User: The target is the conjugative transfer protein MobI(A/C) from an unclassified Salinisphaera.

Target sequence: MTNTPNNTLDNDALHEVIQTIDKSLDDCFEQAKQLAQEFTDFRLLSLNDRPTMDMLWLMLYVNRRPDGTIYIYWRRARNSYVRDGAKRVISDHLPKPRSGPYRPSTLKSHSPPWSHETVLDTEVKAQHIRESAAALNTARRALLAVTPDLSHEDSED

Starting binder: MSKDFSSLEDLLEALLKVLKGEKSAEEALEELRAAVEEMKKRTGNEELWGDFREDVEAAIKRLAEQR

A model of the two together, with the target as the first chain:
């Protein structure tokens, strides 16, 4: 249809904003993955110089659900073993408050004192990413609520 | 539910009013600036919110040029 109704501009502008939000959410996910990788590098580098009881066994994980929600969460390694020539890690999630960051006391109780500054700084950075993603998801939901033809992500023929 | 991101919601409402002709593009750009500054302050995520501002600003200016 070459002659579009007057509200075609309205839909195009709103699509651009939603696409910007989705791009920003993708950037949040990349920021979170980079943060987790930096923490992993810190953890692995420190293991070579310490006895096992003084090692850092916290791990930061990042996952994205099908609905786009980004989860950044801490796990604690409990054990490791070798199977088929590869090292495997058994780990548990650390408890998190319903809202807000992991409590410093929780993270400190599962990490050696030498690592506390890095662990807590990492969680501050993770929380900043969580808050950006939450704001973007709230904005996305508000836009979809006022633009019903955008609430279906699939095109219809 | 808590409304913790009210300045971003205000931006979205301003964008809708620009589309209806009830606000100028300049007014929406001011709302964008305010929302981005709040989010930079709250989250510390200056790079992400700076990029968001640039992209939404470009979208608002294109909309104003088409009208």
């Amino acid at each position: 249809m070459t002659n579009t109704p007057n509200n075609t501009l309205d839909n195009d502008a709103l699509h651009e904003v939603i696409q910007t939000i989705d791009k920003s959410l993708d950037d949040c996910f990349e920021q979170a993955k980079q943060l987790a990788q930096e923490f992993t590098d810190f953890r692995l580098l420190s293991l070579n110089d310490r006895p096992t009881m003084d090692m850092l066994w916290l791990m930061l994980y990042v996952n994205r659900r099908p609905d786009g929600t980004i989860y950044i969460y801490w796990r604690r390694a409990r054990n490791s073993y070798v199977r088929d020539g590869a090292k495997r890690v058994i780990s548990d999630h650390l408890p998190k408050p319903r809202s807000g960051p992991y409590r410093p006391s929780t993270l400190k109780s599962h990490s050696p004192p030498w690592s506390h500054e890095t662990v807590l700084d990492t969680e501050v950075k993770a929380q900043h990413i969580r808050e950006s993603a939450a704001a973007l998801n709230t904005a996305r939901r508000a836009l979809l609520a006022v633009t019903p033809d955008l609430s279906h992500e699939d095109s219809e023929d | 539910m808590s409304k913790d991101f009210s300045s971003l919601e205000d931006l979205l409402e301003a964008l809708l009013k620009v589309l209806k002709g009830e606000k100028s593009a300049e007014e929406a750009l001011e709302e964008l600036r305010a929302a981005v500054e709040e989010m930079k302050k709250r989250t510390g995520n200056e790079e992400l919110w700076g990029d968001f501002r640039e992209d939404v600003e470009a979208a608002i200016k294109r909309l104003a040029e088409q009208r």

Expert: Every effect here comes from comparing predicted interfaces, so structures and outcomes alike are computed, not measured.

User: What does the binder edit L8M do?

Expert: It is predicted to be strongly beneficial, and this candidate becomes the working design. L8, in the binder's first helix, rests against target A135 and A139, while methionine only grazes them. Elsewhere, binder T43 settles against target H128, and binder N45 loses its hydrogen bond to target S132. A flexible, unbranched side chain may let the helices seat differently, but the contacts do not explain so large a gain.

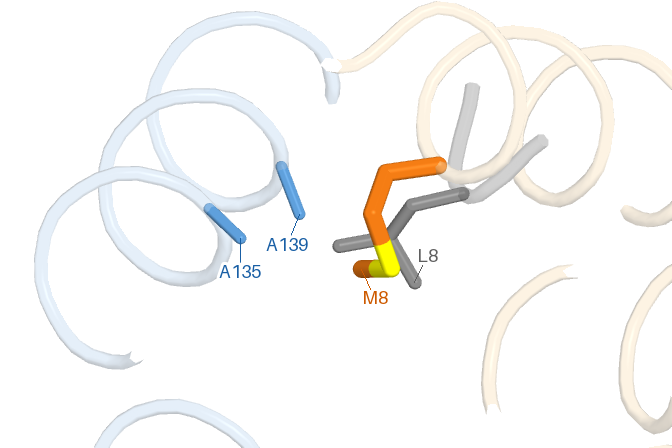
L8M beside target A135 and A139, with the old side chain in gray, the new one in orange and target residues in blue. These views use one predicted model apiece and draw its polar contacts as dashes; the discussion ignores those that don't recur across predictions.

User: How about M39Q in the second helix?

Expert: That edit is computed to be highly unfavorable. M39 lies against target A135, and with glutamine the binder has no reliable placement. A polar amide is probably a poor partner for the alanine's methyl group, so M39 stays.

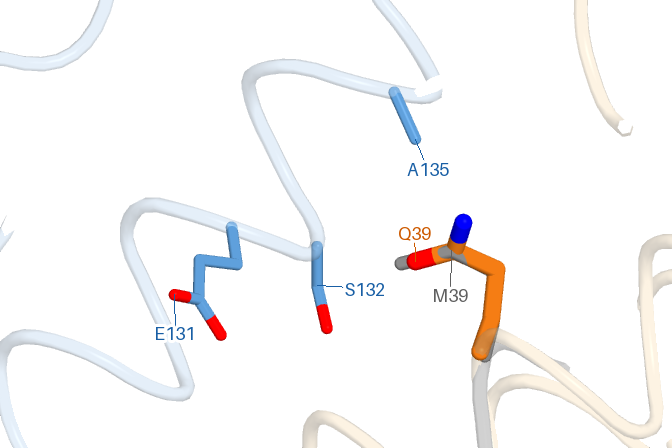
M39Q with target E131, S132 and A135.

User: And R42S, in the same helix?

Expert: R42S is predicted to be strongly deleterious. The arginine forms a salt bridge with target E131, and the serine version yields no dependable complex. Serine has neither the charge nor the reach for that pairing, which may account for the loss.

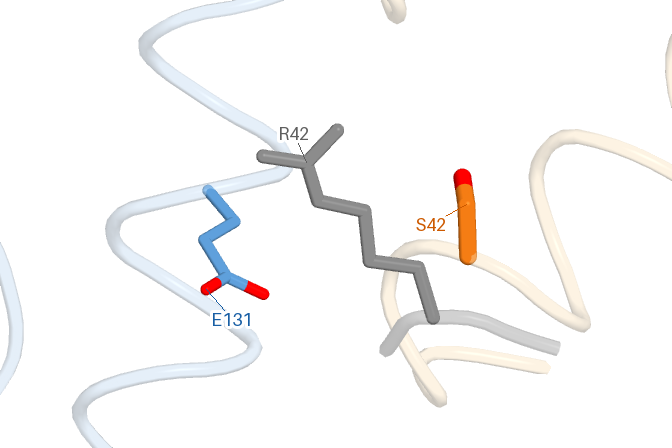
R42S and target E131.

User: What happens with V56I and Q66A together?

Expert: The pair is computed to be very unfavorable. Both sit in the third helix. V56 contacts target T20, and isoleucine reaches V17 as well, while alanine gives up Q66's faint contact with target L9. The added nonpolar contact brings no net benefit, and neither edit can be singled out as the cause.

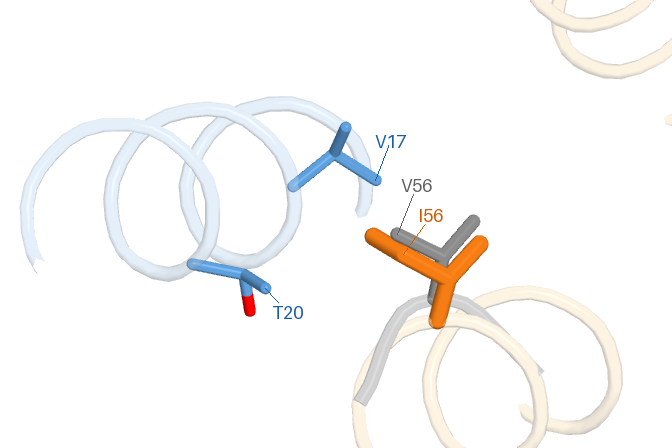
V56I near target V17 and T20.

User: What about L12Y in the first helix?

Expert: Tyrosine here is predicted to be markedly deleterious. L12 meets target A139 and L143, whereas the ring meets A142 instead, and binder T43 loses contact with target E131. The bulky, polar-tipped ring seems unable to occupy the nonpolar space that leucine fills.

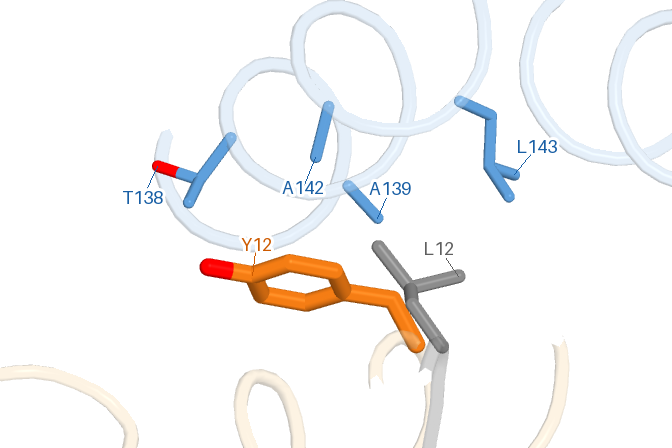
L12Y among target T138, A139, A142 and L143.

User: Suppose a candidate carries E9Q and Q66Y.

Expert: It is computed to be strongly unfavorable. Binder E9 only brushes target T138, as Q66 does target L9, yet after the edits the binding arrangement is uncertain. One edit removes a charge and the other adds a large ring, but such light contacts leave the result unexplained.

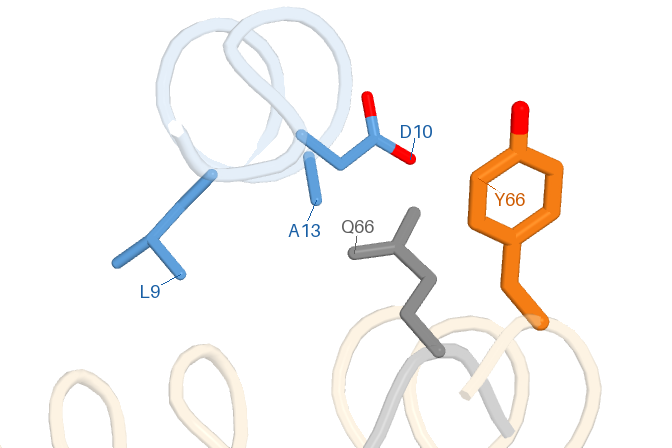
Q66Y with target L9, D10 and A13.

User: How do L16M and T43M fare?

Expert: Together they are predicted to be highly deleterious. Binder L16 leans on target L14 and V146. T43, in the second helix, contacts target H128 and E131 and makes a backbone hydrogen bond to H128. The candidate cannot be placed with confidence. Longer side chains could disturb either patch, and their effects are not separable.

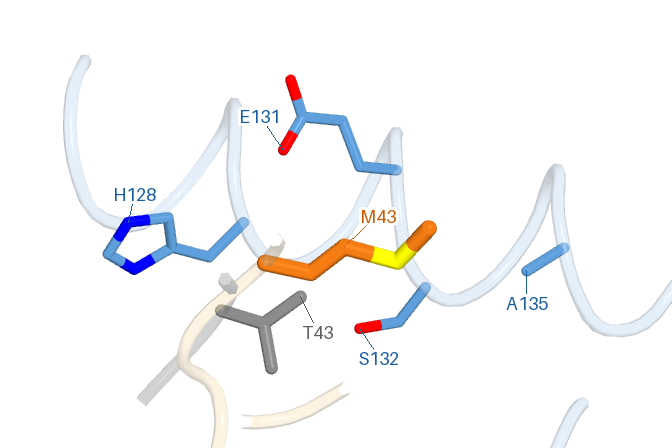
T43M beside target H128, E131, S132 and A135.

User: And L16K with M39A?

Expert: This combination is also computed to be very unfavorable, with no trustworthy bound structure. Lysine brings a charge to where L16 meets the hydrophobic target residues L14 and V146, and alanine removes most of the side chain that covers target A135. Either could be costly.

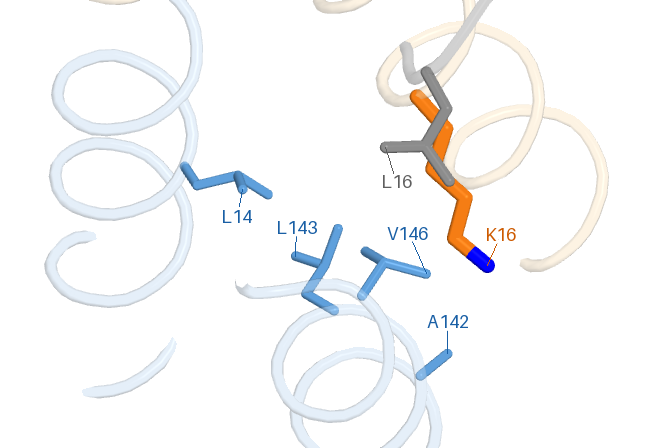
L16K with target L14, A142, L143 and V146.

User: What if M8L restores the original leucine, alongside R42L?

Expert: The result is predicted to be strongly deleterious. M8 lightly contacts target A135 and A139, binder R42 pairs with target E131, and without them no convincing complex emerges. This fits the earlier single edits, which favor methionine over leucine at position 8 and arginine over serine at 42, though each edit's share is unknown.

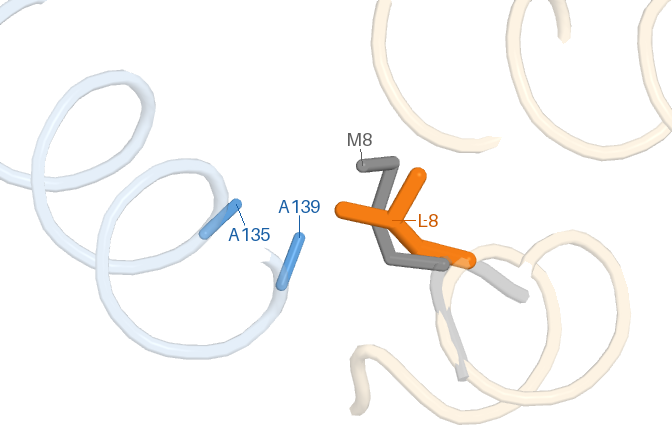
M8L next to target A135 and A139.

User: What does N45H do in the loop between the second and third helices?

Expert: It is computed to be highly unfavorable. Histidine keeps N45's hydrogen bond to target Q31, adds one to S132 and touches I129, while binder V56 gains target V17. However, binder T43 loses its packing against target H128, and binder L48 leaves target C28. Binder D51 also moves away from the like charge of target D27. The ring may shift the neighboring helices at a cost that outweighs its new contacts. The working design still carries only L8M.

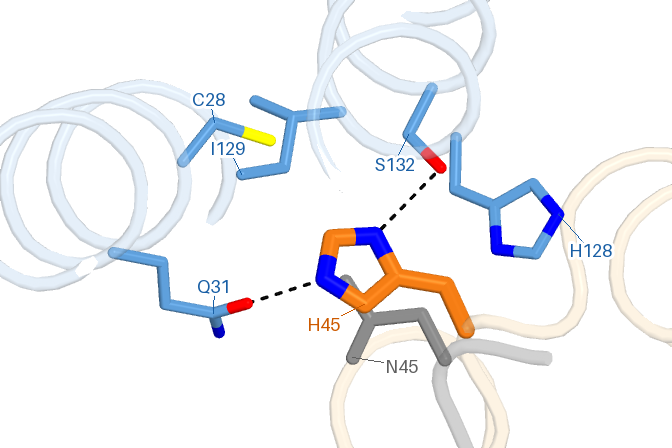
N45H among target C28, Q31, H128, I129 and S132.

User: How does a candidate with F5Y and A59N compare?

Expert: It is predicted to be beneficial, and both edits enter the working design. In the first helix, F5 covers target A134 and A135, and tyrosine extends to T138. In the third, A59 only skims target A13, E16 and V17, whereas asparagine sits against V17 and hydrogen-bonds to T20. An amide suits that threonine's hydroxyl, although this candidate alone cannot assign the credit.

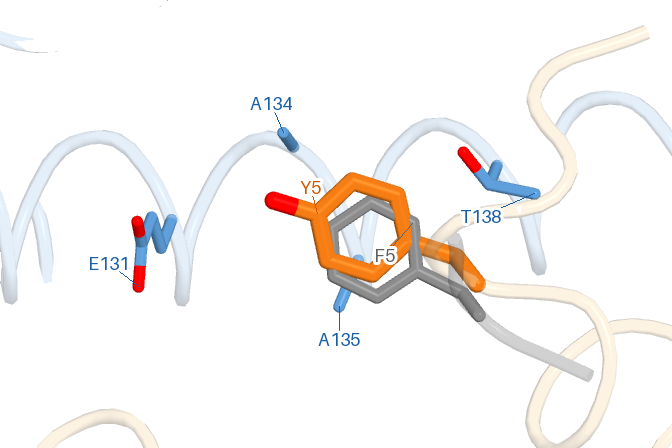
F5Y with target E131, A134, A135 and T138.

User: What about M1Q and D55G?

Expert: They are predicted to be neutral, so the working design is unchanged. Binder position 1 has no lasting target contact with either residue. D55, in the third helix, touches target T20 and forms a salt bridge with K23. Glycine retains only a trace of the T20 contact, and binder F52 loses T20 too. The salt bridge therefore appears dispensable.

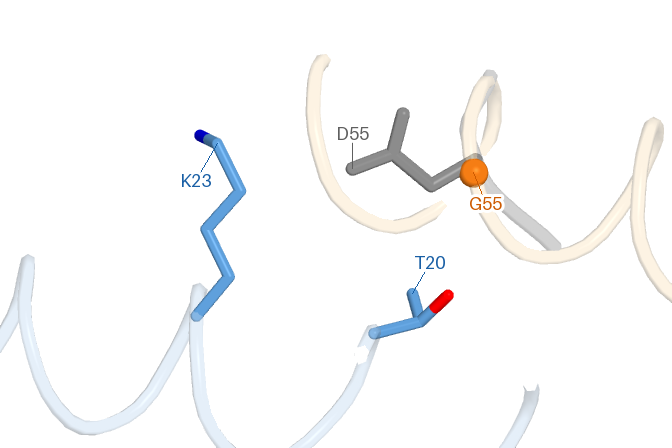
D55G near target T20 and K23.

User: And M1Q paired with L12I?

Expert: This pair is computed to be favorable, and both edits are carried forward. Isoleucine keeps L12's contacts with target A139 and L143 and adds A142, so branching nearer the backbone may fit this nonpolar patch well. L12I is the likelier contributor, since Q1 still makes no consistent contact, but it is not tested alone.

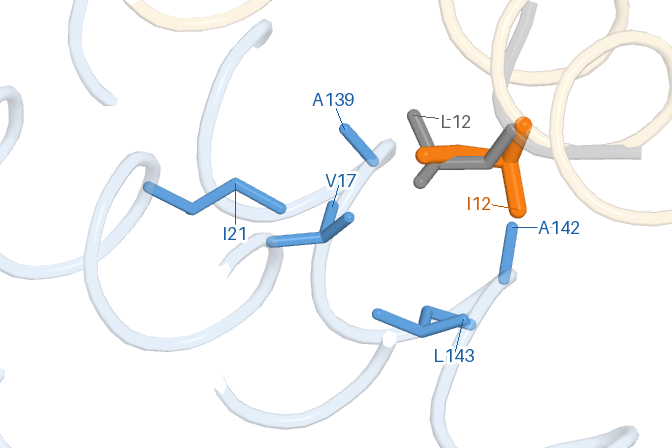
L12I among target V17, I21, A139, A142 and L143.

User: From there, what do I12M and D55Q do?

Expert: Their joint effect is predicted to be neutral, and neither is kept. Methionine reaches the same target A139, A142 and L143 as isoleucine. Glutamine stays against target T20 and replaces the salt bridge to K23 with simple packing, again suggesting that binder position 55 needs no charge.

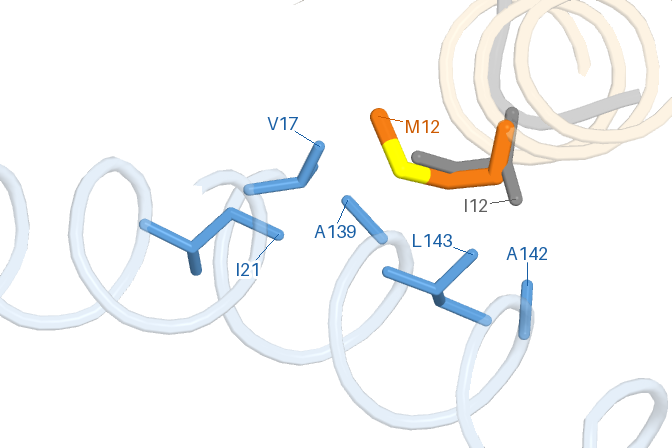
I12M with target V17, I21, A139, A142 and L143.

User: How about L19F with L63I?

Expert: This candidate is also predicted to be neutral and is set aside. L19, in the first helix, contacts target L14, and phenylalanine adds D10. In the third helix, leucine and isoleucine at position 63 both meet target A13 and L14. This end of the interface seems to accept different hydrophobic shapes.

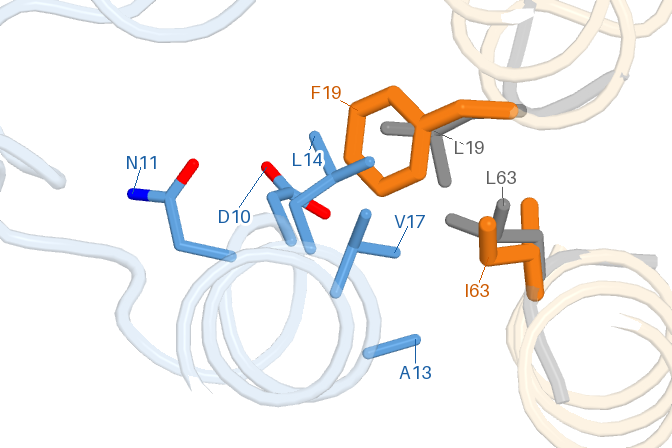
L19F and L63I beside target D10, N11, A13, L14 and V17.

User: What is the effect of M8F and F52D?

Expert: It is computed to be strongly unfavorable. In the working design, M8 now nestles against target A135 and A139, and F52, in the third helix, spans target T20 and L136. The edited binder finds no well-defined position. A rigid ring might crowd the alanines, or aspartate might put a charge against a largely nonpolar surface.

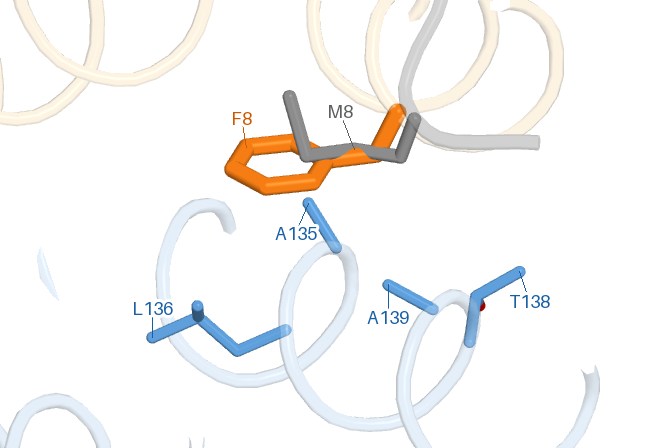
M8F with target A135, L136, T138 and A139.

User: And F52L on its own?

Expert: Even this conservative edit is predicted to be highly deleterious. F52 links two target helices through T20 and L136, and with leucine the modelled complex becomes unreliable. Hydrophobic character alone appears insufficient, so the ring's size or flat shape probably matters.

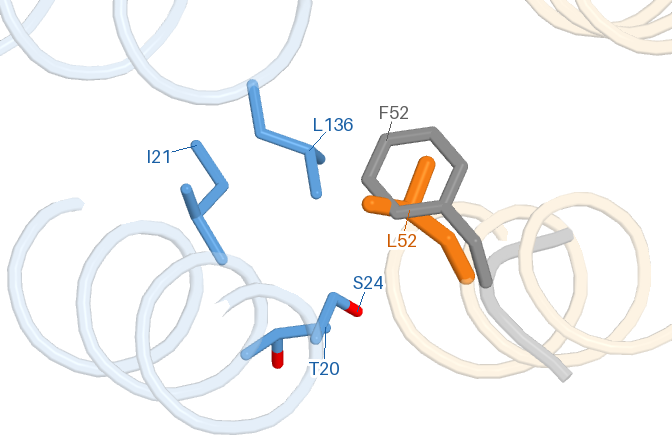
F52L near target T20, I21, S24 and L136.

User: What about W49Y, a turn earlier in that helix?

Expert: W49Y is computed to be very unfavorable. Tryptophan hydrogen-bonds to target S132 and lies across S132, A135 and L136, while the tyrosine candidate has no assured binding mode. Tyrosine is also aromatic and can donate a hydrogen bond, but its smaller ring and differently placed donor probably cannot do both jobs here.

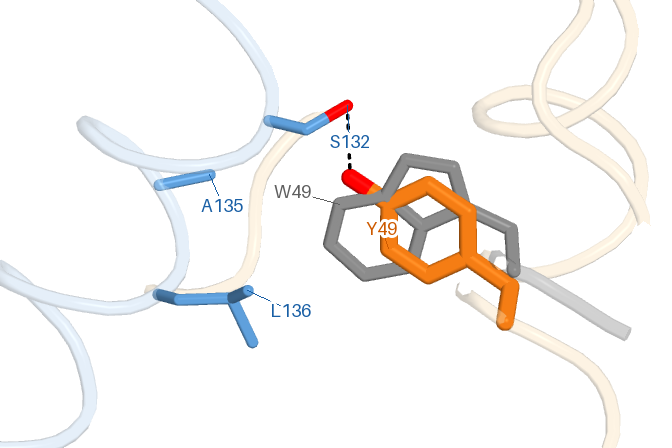
W49Y beside target S132, A135 and L136.

User: How do Y5F and L48V compare with the working design?

Expert: They are predicted to be neutral and are not adopted. Phenylalanine keeps Y5's contacts with target A134, A135 and T138, and valine keeps those of L48, in the third helix, with target D27 and C28. Binder R42 also regains a salt bridge to target E131 that the working design by now lacks. Unless these effects offset one another, the tyrosine hydroxyl adds little, which hints that A59N drives the earlier joint gain.

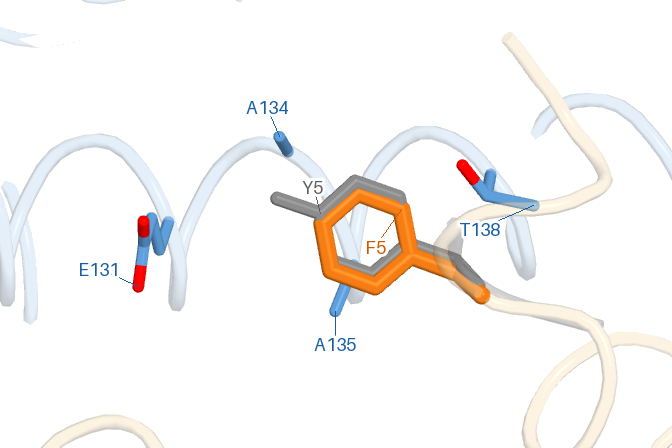
Y5F with target E131, A134, A135 and T138.

User: Which design comes out best overall?

Expert: It is the working design carrying M1Q, F5Y, L8M, L12I and A59N. Together these edits are computed to be strongly favorable relative to the start, and the interface is predicted with confidence.

Final binder: QSKDYSSMEDLIEALLKVLKGEKSAEEALEELRAAVEEMKKRTGNEELWGDFREDVEANIKRLAEQR

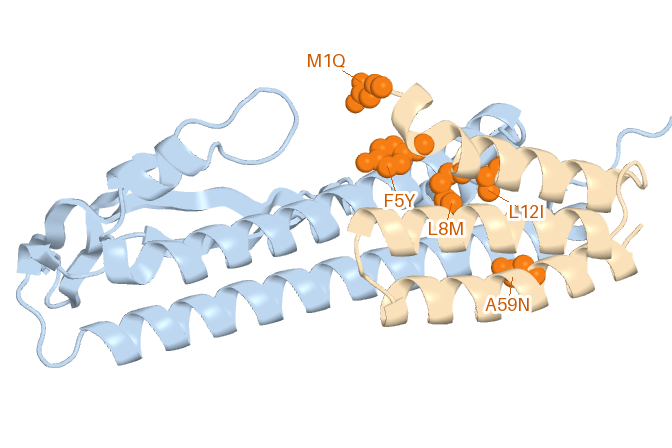
The whole final complex, with the target in pale blue, the binder in pale orange and side chains that differ from the start as orange spheres.

User: What does this target want from a binder?

Expert: The predictions favor a mostly hydrophobic face laid across two target helices. At its center are binder W49, against target S132, A135 and L136, and binder F52, spanning target T20 and L136. Even similar replacements fare poorly at both.

Along the target's A135, A139, A142 and L143, they favor nonpolar, nonaromatic side chains: methionine at binder positions 8 and 39, and isoleucine or perhaps methionine at 12. An aromatic ring at binder position 5 covers target A134, A135 and T138, and binder L16 meets target V146. For polar contacts, they favor asparagine at binder position 45, facing target Q31, and probably at 59, facing target T20. Binder R42 and T43 are safest retained, although R42's salt bridge comes and goes and T43 is only changed in a pair.

Binder positions 1, 19, 48, 55 and 63 appear more tolerant. The predictions argue against shrinking the central aromatics, placing tyrosine at 12 or histidine at 45, cutting R42 back to serine, and putting polar or charged groups where the binder covers nonpolar target surface.